How can a small helical protein grip a surface where oily and charged groups lie side by side? The target, a bacterial stress-response A/B barrel domain-containing protein, offers a largely helical site in which valine, leucine, proline and tryptophan are bordered by glutamines and charged residues. A binder has to cover the nonpolar atoms without stranding the polar ones.

Target sequence: MPKMTRRGMLRQSGLAAGAITLLSMTPQTASAASNDSSVFHIFAFIWNEGVSAAQKERARKEILSFQGVIPGLMQTHVGPNISPRGKGYTFGGVMQFKDQAALDAYVQHPKHQALLVWLKPLIDAVELDLNS

Starting binder, a 66-residue minibinder: QDLETLIKQLYLEFQKENEDNDFDDADFATFVAEKVEGNAGNQKFMQELQEALKKFLKKKKKKKQQ

Folding the sequences together gives this model.
Amino acid sequence: MPKMTRRGMLRQSGLAAGAITLLSMTPQTASAASNDSSVFHIFAFIWNEGVSAAQKERARKEILSFQGVIPGLMQTHVGPNISPRGKGYTFGGVMQFKDQAALDAYVQHPKHQALLVWLKPLIDAVELDLNS
Amino acid sequence: QDLETLIKQLYLEFQKENEDNDFDDADFATFVAEKVEGNAGNQKFMQELQEALKKFLKKKKKKKQQ
Repeated sequence: MPKMTRRGMLRQSGLAAGAITLLSMTPQTASAASNDSSVFHIFAFIWNEGVSAAQKERARKEILSFQGVIPGLMQTHVGPNISPRGKGYTFGGVMQFKDQAALDAYVQHPKHQALLVWLKPLIDAVELDLNS
Repeated sequence: QDLETLIKQLYLEFQKENEDNDFDDADFATFVAEKVEGNAGNQKFMQELQEALKKFLKKKKKKKQQ
């Protein structure tokens, strides 16, 4: 692979030079920010009686729609709980934030607050926030 | 008291716009969320509204069972 081929030329000018450039970047860019400083916001719901499947799907889609809109939101996984050990929590998810400041901003964000107006009355929720 | 009055007014408006009366609690809660979207930056108001709406829906659920 490191031979003088088209791939080697492309990697030497692009990926190989890019890899060296990434290694020469500050550790904060590559190592310090991604693992131990991330905040994982974990939630699970018990739905009130009478909440329809369509409304549960609306919740899933609306939470997913925050991706790319909420500053510092890195990843979102949300949906039905497939575990038989959920103890009535049939829905949940995890949102990975860049840092605590990003999670704090999400808590205050107008889109999150608007979601809670219609969602919070329909659920009993439990939340965990983890550094990892 | 002001939030309870607001929610009751919104419920009457919701009923007028949806005269079939077959809407569930989530439909009304969504209607409320749309009406107060401009207040989303007021965290105290939104939290109090969320709690008041939950209480209102519990009362309404009791009436539906009658």

Every structure here is computed, and each verdict rests on a predicted interface, not on measured affinity. Each variant is compared with the parent sequence, the best design up to that point. All mutations are in the binder, which meets the target mainly through its second and third helices.

Binder D25, in the second helix, only grazes target L122. What happens when D25N removes its charge?

Prediction: The variant is less likely to bind, by the model, and cannot be placed reliably on the target. So faint a contact does not explain the loss.

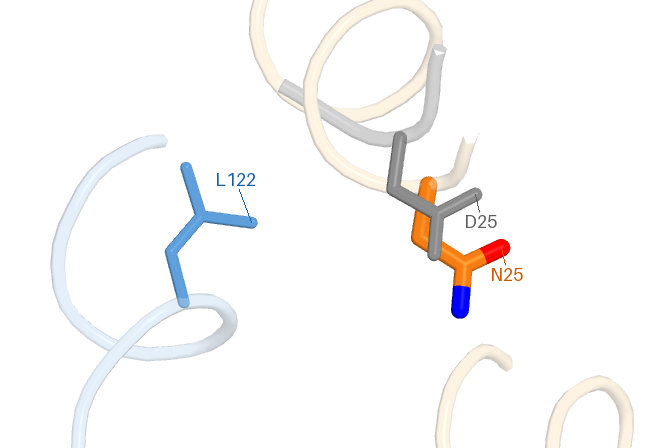
D25N beside target L122, with the old side chain in gray, the new one in orange and target residues in blue. Here and below, any dashes link polar atoms that lie close in one sampled model; the description keeps to bonds found in a majority of the models.

Loop residue D24 brushes target G50 and Q55, D27 hydrogen-bonds to that same Q55, and Q50 in the third helix rests against target L116 and V117. How do D24E, D27Y and Q50L fare together?

Prediction: Binding is less likely, by the model, and the pose is uncertain. Tyrosine may disrupt the bond to Q55, but no mutation can be singled out.

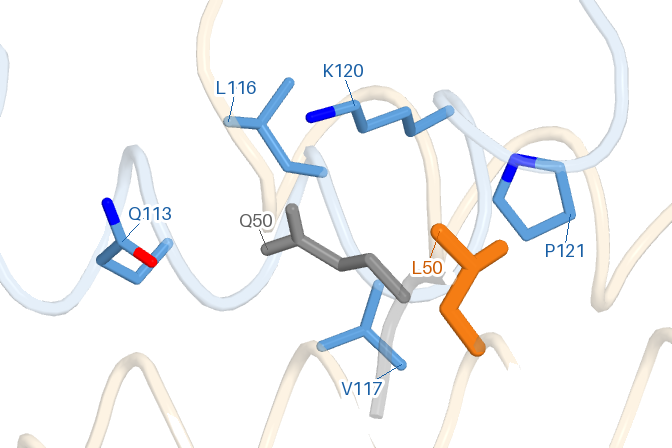
Q50L, laid onto the parent's pose, near target Q113, L116, V117, K120 and P121.

Binder A26 sits against target Q55 and L122, D27 bonds to Q55, and L53 lies on target P121. What follows from A26T, D27E and L53K?

Prediction: This variant is also less likely to bind, with no dependable modelled pose. Putting a charge against the nonpolar proline ring is one possible cost among the three mutations.

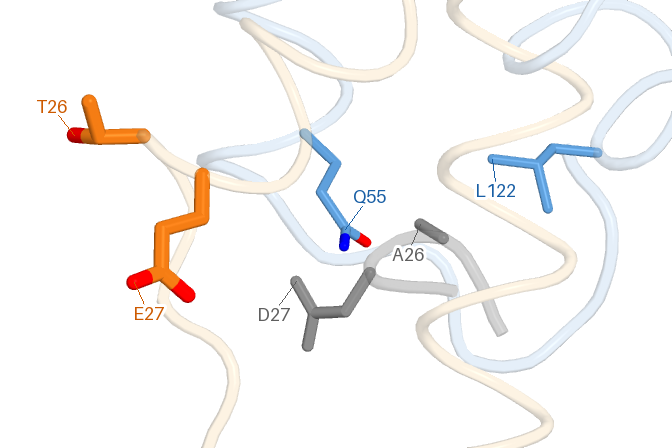
A26T and D27E, laid onto the parent's pose, near target Q55 and L122.

V36, in the second helix, touches target V117. What does the extra carbon of V36I do?

Prediction: The model rates the variant less likely to bind and finds no convincing placement. Both side chains are hydrophobic and branched, so the difficulty may be one of space.

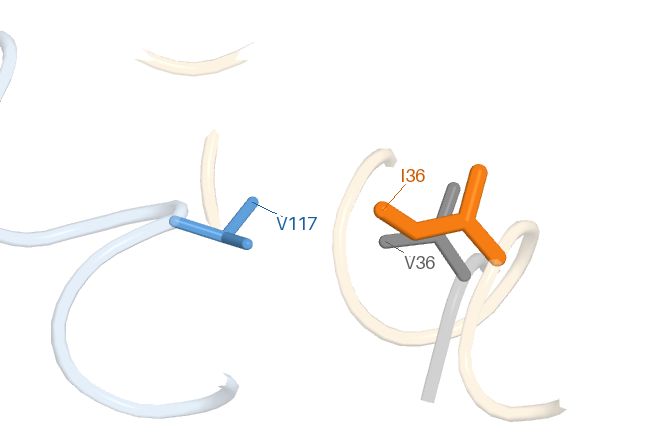
V36I next to target V117.

T30, in the same helix, lies against target R58 and hydrogen-bonds to it. What is the effect of T30R?

Prediction: The variant is more likely to bind, by the model, and becomes the parent sequence. R30 hydrogen-bonds to target Q55 and lies along R58 and W118, while binder V36 loses touch with target V117. Arginine's long chain and flat tip suit an aromatic neighbor, and the new contacts apparently outweigh having two positive charges close together.

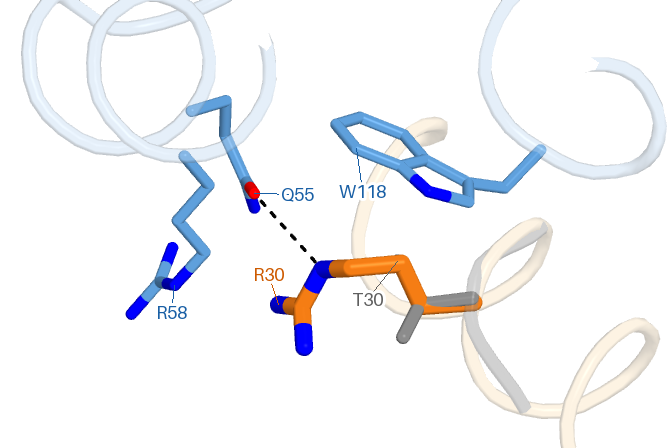
T30R with target Q55, R58 and W118.

Binder A26 is tucked against target Q55 and L122. How does A26N compare?

Prediction: The model finds it much less likely to bind and cannot settle on a pose. Asparagine's short amide may find no suitable partner here, and it favors helices less than alanine does.

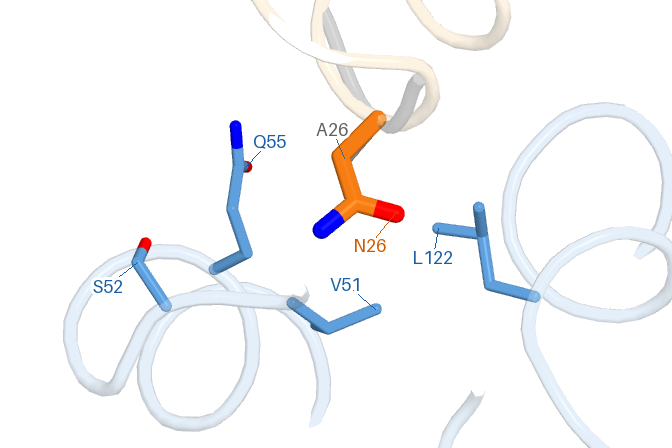
A26N, laid onto the parent's pose, among target V51, S52, Q55 and L122.

A40, late in the second helix, rests on target P110. What comes of A40R?

Prediction: This one is less likely to bind, by the model. R40 touches target A114 instead. Binder K61 gains contact with target E49, but A26 loses target L122 and M46 loses target Q113 and A114. The long side chain may push the binder out of its close fit.

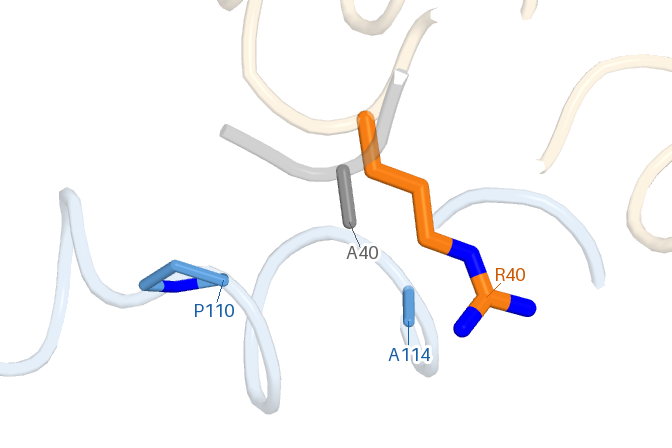
A40R near target P110 and A114.

L57, in the third helix, makes only glancing contact with target P121 and L122. Does L57K matter?

Prediction: The variant is far less likely to bind, and its modelled position is unreliable. Lysine probably brings an unpaired charge to a nonpolar patch, or disturbs the binder's own packing.

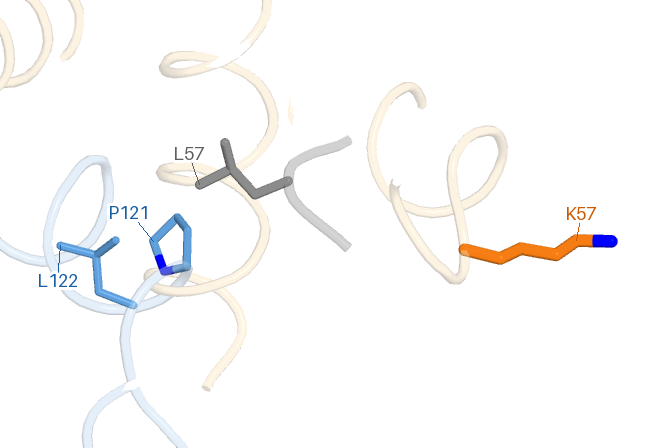
L57K, laid onto the parent's pose, beside target P121 and L122.

Loop residue G41 skims target P110, M46 spans target Q113, A114 and V117, and L53 covers target P121. What do G41L, M46Q and L53V do together?

Prediction: Binding becomes much less likely, by the model, with no trustworthy pose. Lost loop flexibility, a more polar position 46 and a shorter position 53 could each contribute.

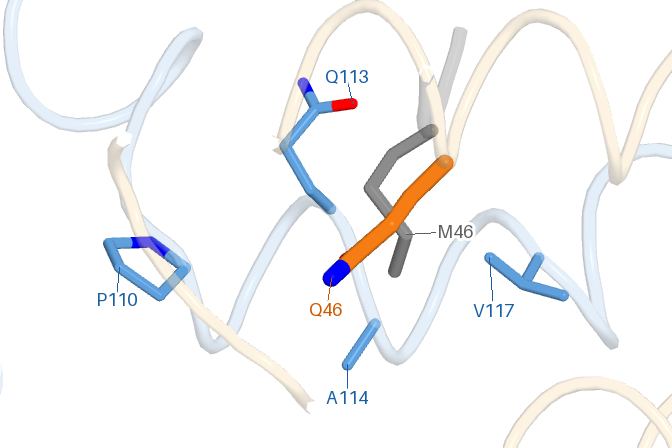
M46Q, laid onto the parent's pose, with target P110, Q113, A114 and V117.

Binder A29 touches target W118, R30 engages target Q55, R58 and W118, and Q43 in the third helix meets target Q108. Where do A29G, R30Q and Q43V lead?

Prediction: The combination is less likely to bind, by the model. G29 scarcely reaches the target, V43 still meets Q108, and Q30 stays against W118 but hydrogen-bonds to R58 instead of Q55. Binder D27 also loses its bond to Q55, and A26 and M46 shed contacts. The weakened hold on Q55 is a plausible cause, though the mutations are not separated here.

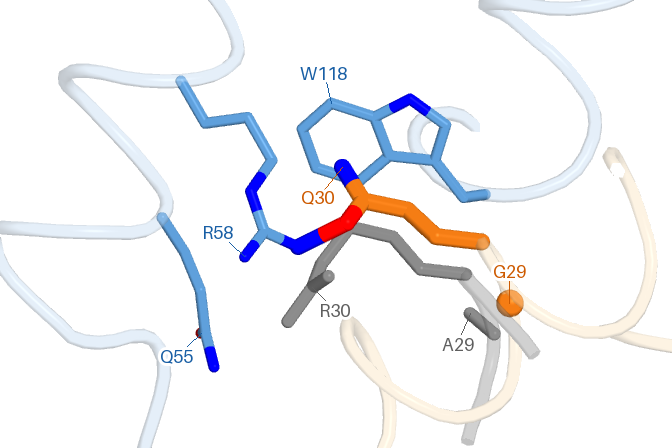
R30Q and A29G near target Q55, R58 and W118.

The parent's Q43 lies against target Q108. What does Q43V do alone?

Prediction: By the model, this variant is much more likely to bind, and it becomes the parent sequence. V43 keeps Q108 and adds target Q113. Glutamines have nonpolar stems, and a compact valine may nestle against them better than a flexible amide does. The previous loss therefore seems to have come from the accompanying mutations.

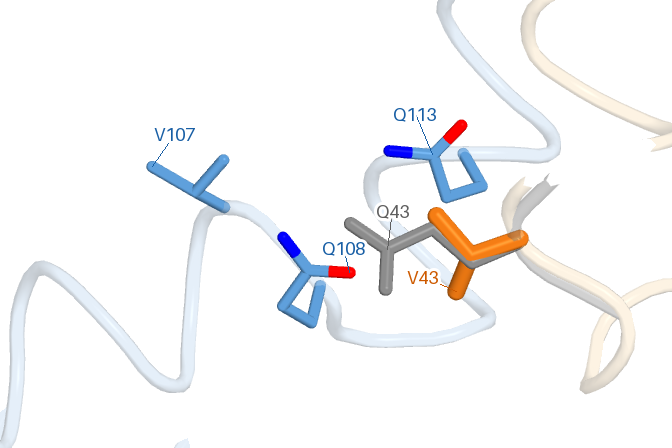
Q43V with target V107, Q108 and Q113.

Binder A40 contacts target P110, E51 forms a salt bridge with target K120, and L57 lies at the edge of target P121 and L122. What about A40V, E51L and L57Q?

Prediction: The variant is far less likely to bind, and the model gives it no firm placement. Leucine cannot keep the salt bridge, and positions 40 and 57 have each proved sensitive, so the cause remains open.

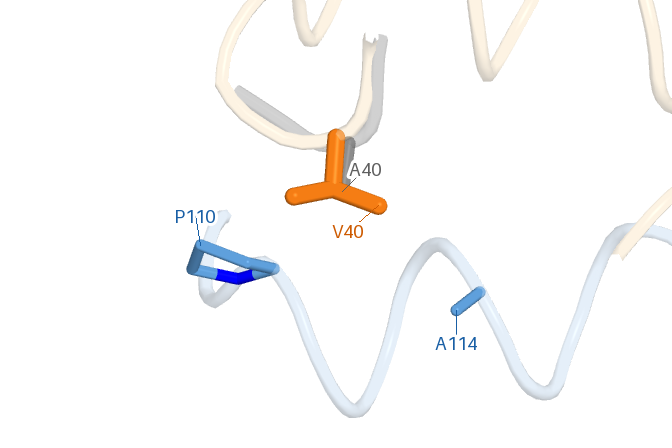
A40V beside target P110 and A114.

Binder A26 meets target Q55 and L122, A29 meets W118, and L53 meets P121. How does the model treat A26E, A29V and L53R?

Prediction: It rates binding much less likely and leaves the pose unresolved. Valine might crowd the tryptophan, or the new charges might suit the nonpolar surface poorly; this variant cannot tell which.

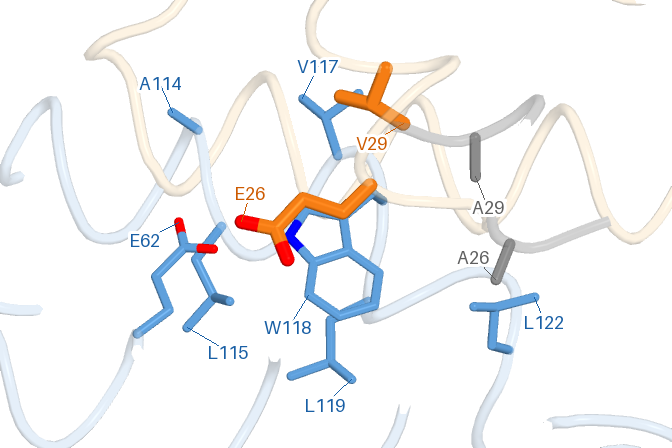
A26E and A29V, laid onto the parent's pose, among target E62, A114, L115, V117, W118, L119 and L122.

The methyl group of binder A29 presses on target W118. What if A29G is the only mutation?

Prediction: The variant is about as likely to bind, by the model, and the parent sequence stays. G29 only brushes target V117 and W118. Binder A26 picks up W118 and binder V32 and L53 pick up V117, while A33 loses W118 and M46 loses target A114 and V117. These shifts seem to cancel.

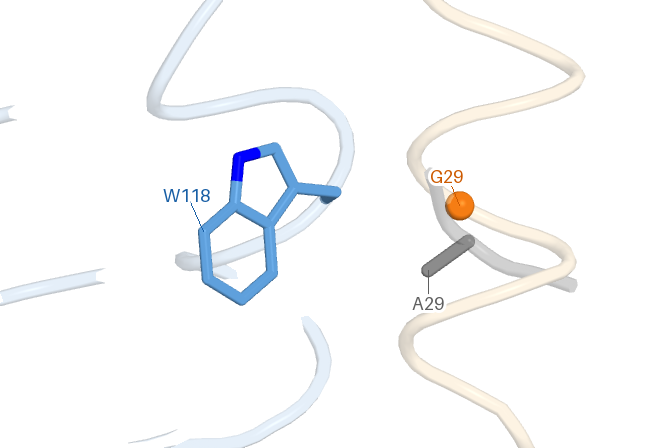
A29G beside target W118.

In the parent, A29 touches target W118, E51 pairs with target K120, and K63 has no lasting target contact. What do A29G, E51D and K63E give?

Prediction: This variant is more likely to bind, by the model, and all three mutations pass into the parent sequence. D51 keeps the salt bridge, and E63 makes no steady contact. The contacts shift much as with A29G alone, and binder D24 now lies against target Q55. Since A29G by itself was neutral, the gain probably involves one or both other mutations, but the contacts do not say which.

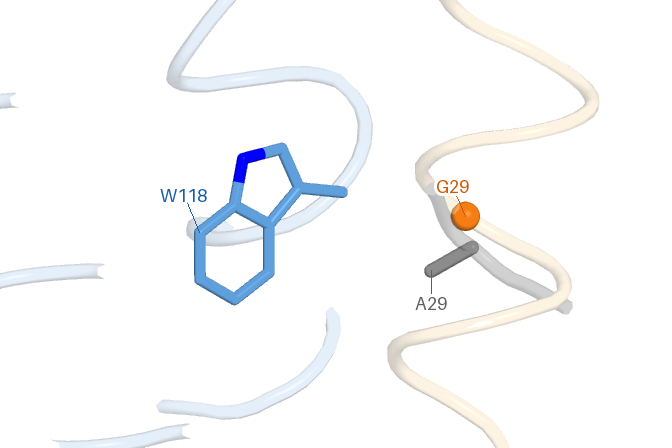
A29G, shown in this combined variant, next to target W118.

Binder R30 bonds to target Q55 and lies along R58 and W118. How does R30K, which keeps the charge, compare?

Prediction: Lysine leaves the design less likely to bind, by the model. K30 still touches R58 and W118, but the hydrogen bond to Q55 is gone, as is binder D24's contact there. It seems to retain the repulsion from R58 without the benefit of arginine's broad hydrogen-bonding tip.

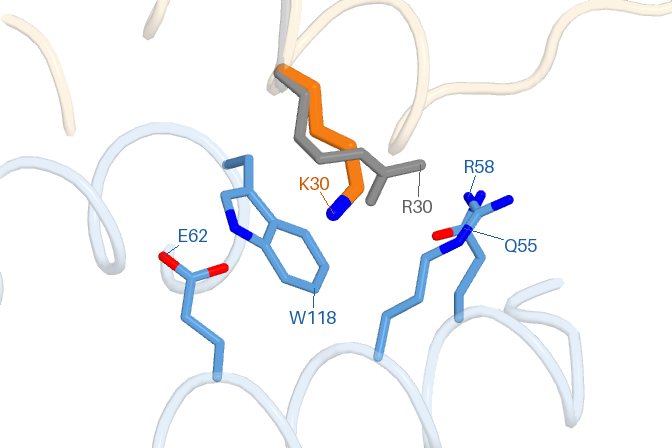
R30K with target Q55, R58, E62 and W118.

Starting again from R30 and its contacts with target Q55, R58 and W118, what does the reversion R30T do?

Prediction: The model judges it far less likely to bind. T30 hydrogen-bonds to R58 but reaches neither Q55 nor W118. Binder D24 also leaves Q55, and K61 loses its salt bridge with target E49. Reach appears to matter more here than avoiding a like charge.

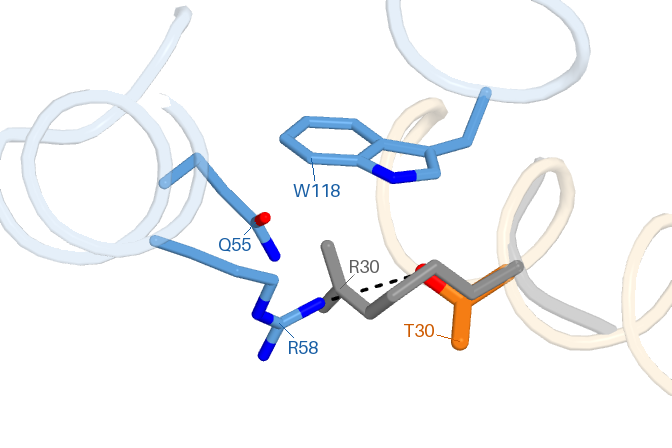
R30T near target Q55, R58 and W118.

Binder A26 now touches target Q55 and W118, while D20 and N39 have no persistent target contacts. What results from D20G, A26E and N39K?

Prediction: The modelled likelihood of binding is essentially unchanged, so the parent stays. G20 and K39 remain uninvolved. E26 keeps W118, hydrogen-bonds to Q55 and forms a salt bridge with target R58. Binder R30 pairs with target E62, and L57 and K61 gain contacts, but D24, D27 and R30 all let go of Q55. The new interactions appear to replace old ones, although they show that position 26 can accept a large charged residue in this setting.

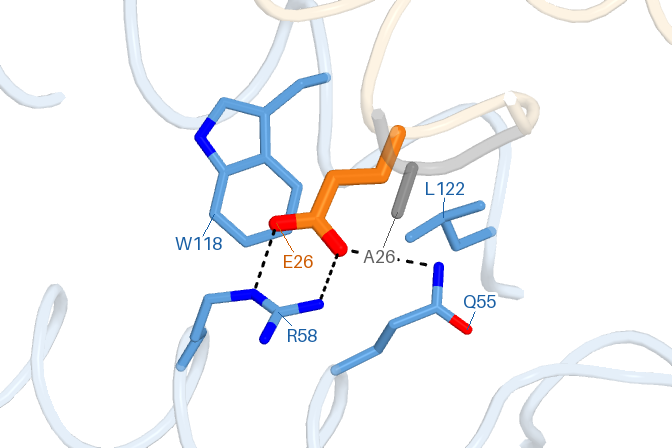
A26E with target Q55, R58, W118 and L122.

Binder L57 only just reaches target P121 and L122. What does the aromatic ring of L57F change?

Prediction: The variant is neither clearly more nor less likely to bind, by the model, and is not kept. F57 makes fuller contact with both residues. Considering the lysine result, this position may need nonpolar character more than extra bulk.

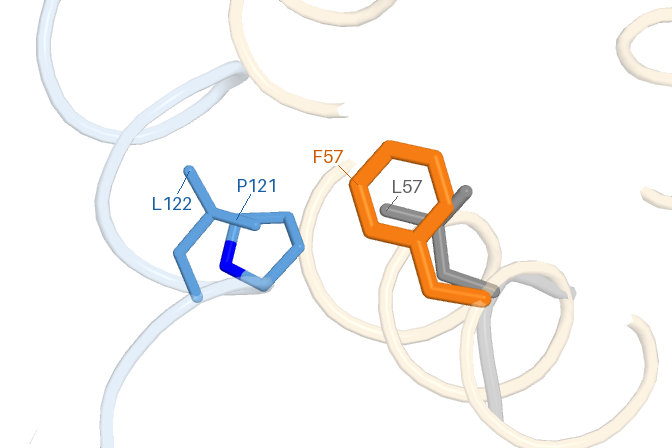
L57F against target P121 and L122.

The best design overall carries A29G, T30R, Q43V, E51D and K63E. By the model, it is much more likely to bind than the starting design, and its interface is predicted with confidence.

Final sequence: QDLETLIKQLYLEFQKENEDNDFDDADFGRFVAEKVEGNAGNVKFMQELQDALKKFLKKKKKEKQQ

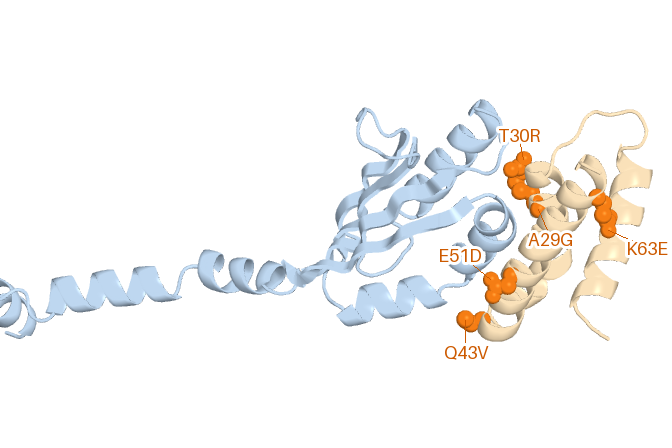
The final complex, with the target in pale blue, the binder in pale orange and side chains that differ from the start as orange spheres.

What, then, does this target want? The predictions most clearly favor arginine at binder position 30, reaching target Q55 and W118 despite nearby R58, and valine at 43, against target Q108 and Q113.

Around these, the favored design covers target V117 and P121 with nonpolar residues at 32, 33, 49 and 53. Polar contacts frame that patch: binder D24 and D27 bond to target Q55, Q50 bonds to Q113, and D51, K54 and K61 pair with target K120, D124 and E49, respectively. Most of these roles are inferred from the modelled structure, without single mutations to test them.

The predictions also favor alanine at 40, alanine or glycine at 29, and leucine or phenylalanine at 57. They argue against lysine or threonine at 30, lysine at 57, arginine at 40, isoleucine at 36, and asparagine at 25 or 26. Every variant that replaced L53 also fared worse, though always alongside other mutations, so keeping that leucine is the cautious choice.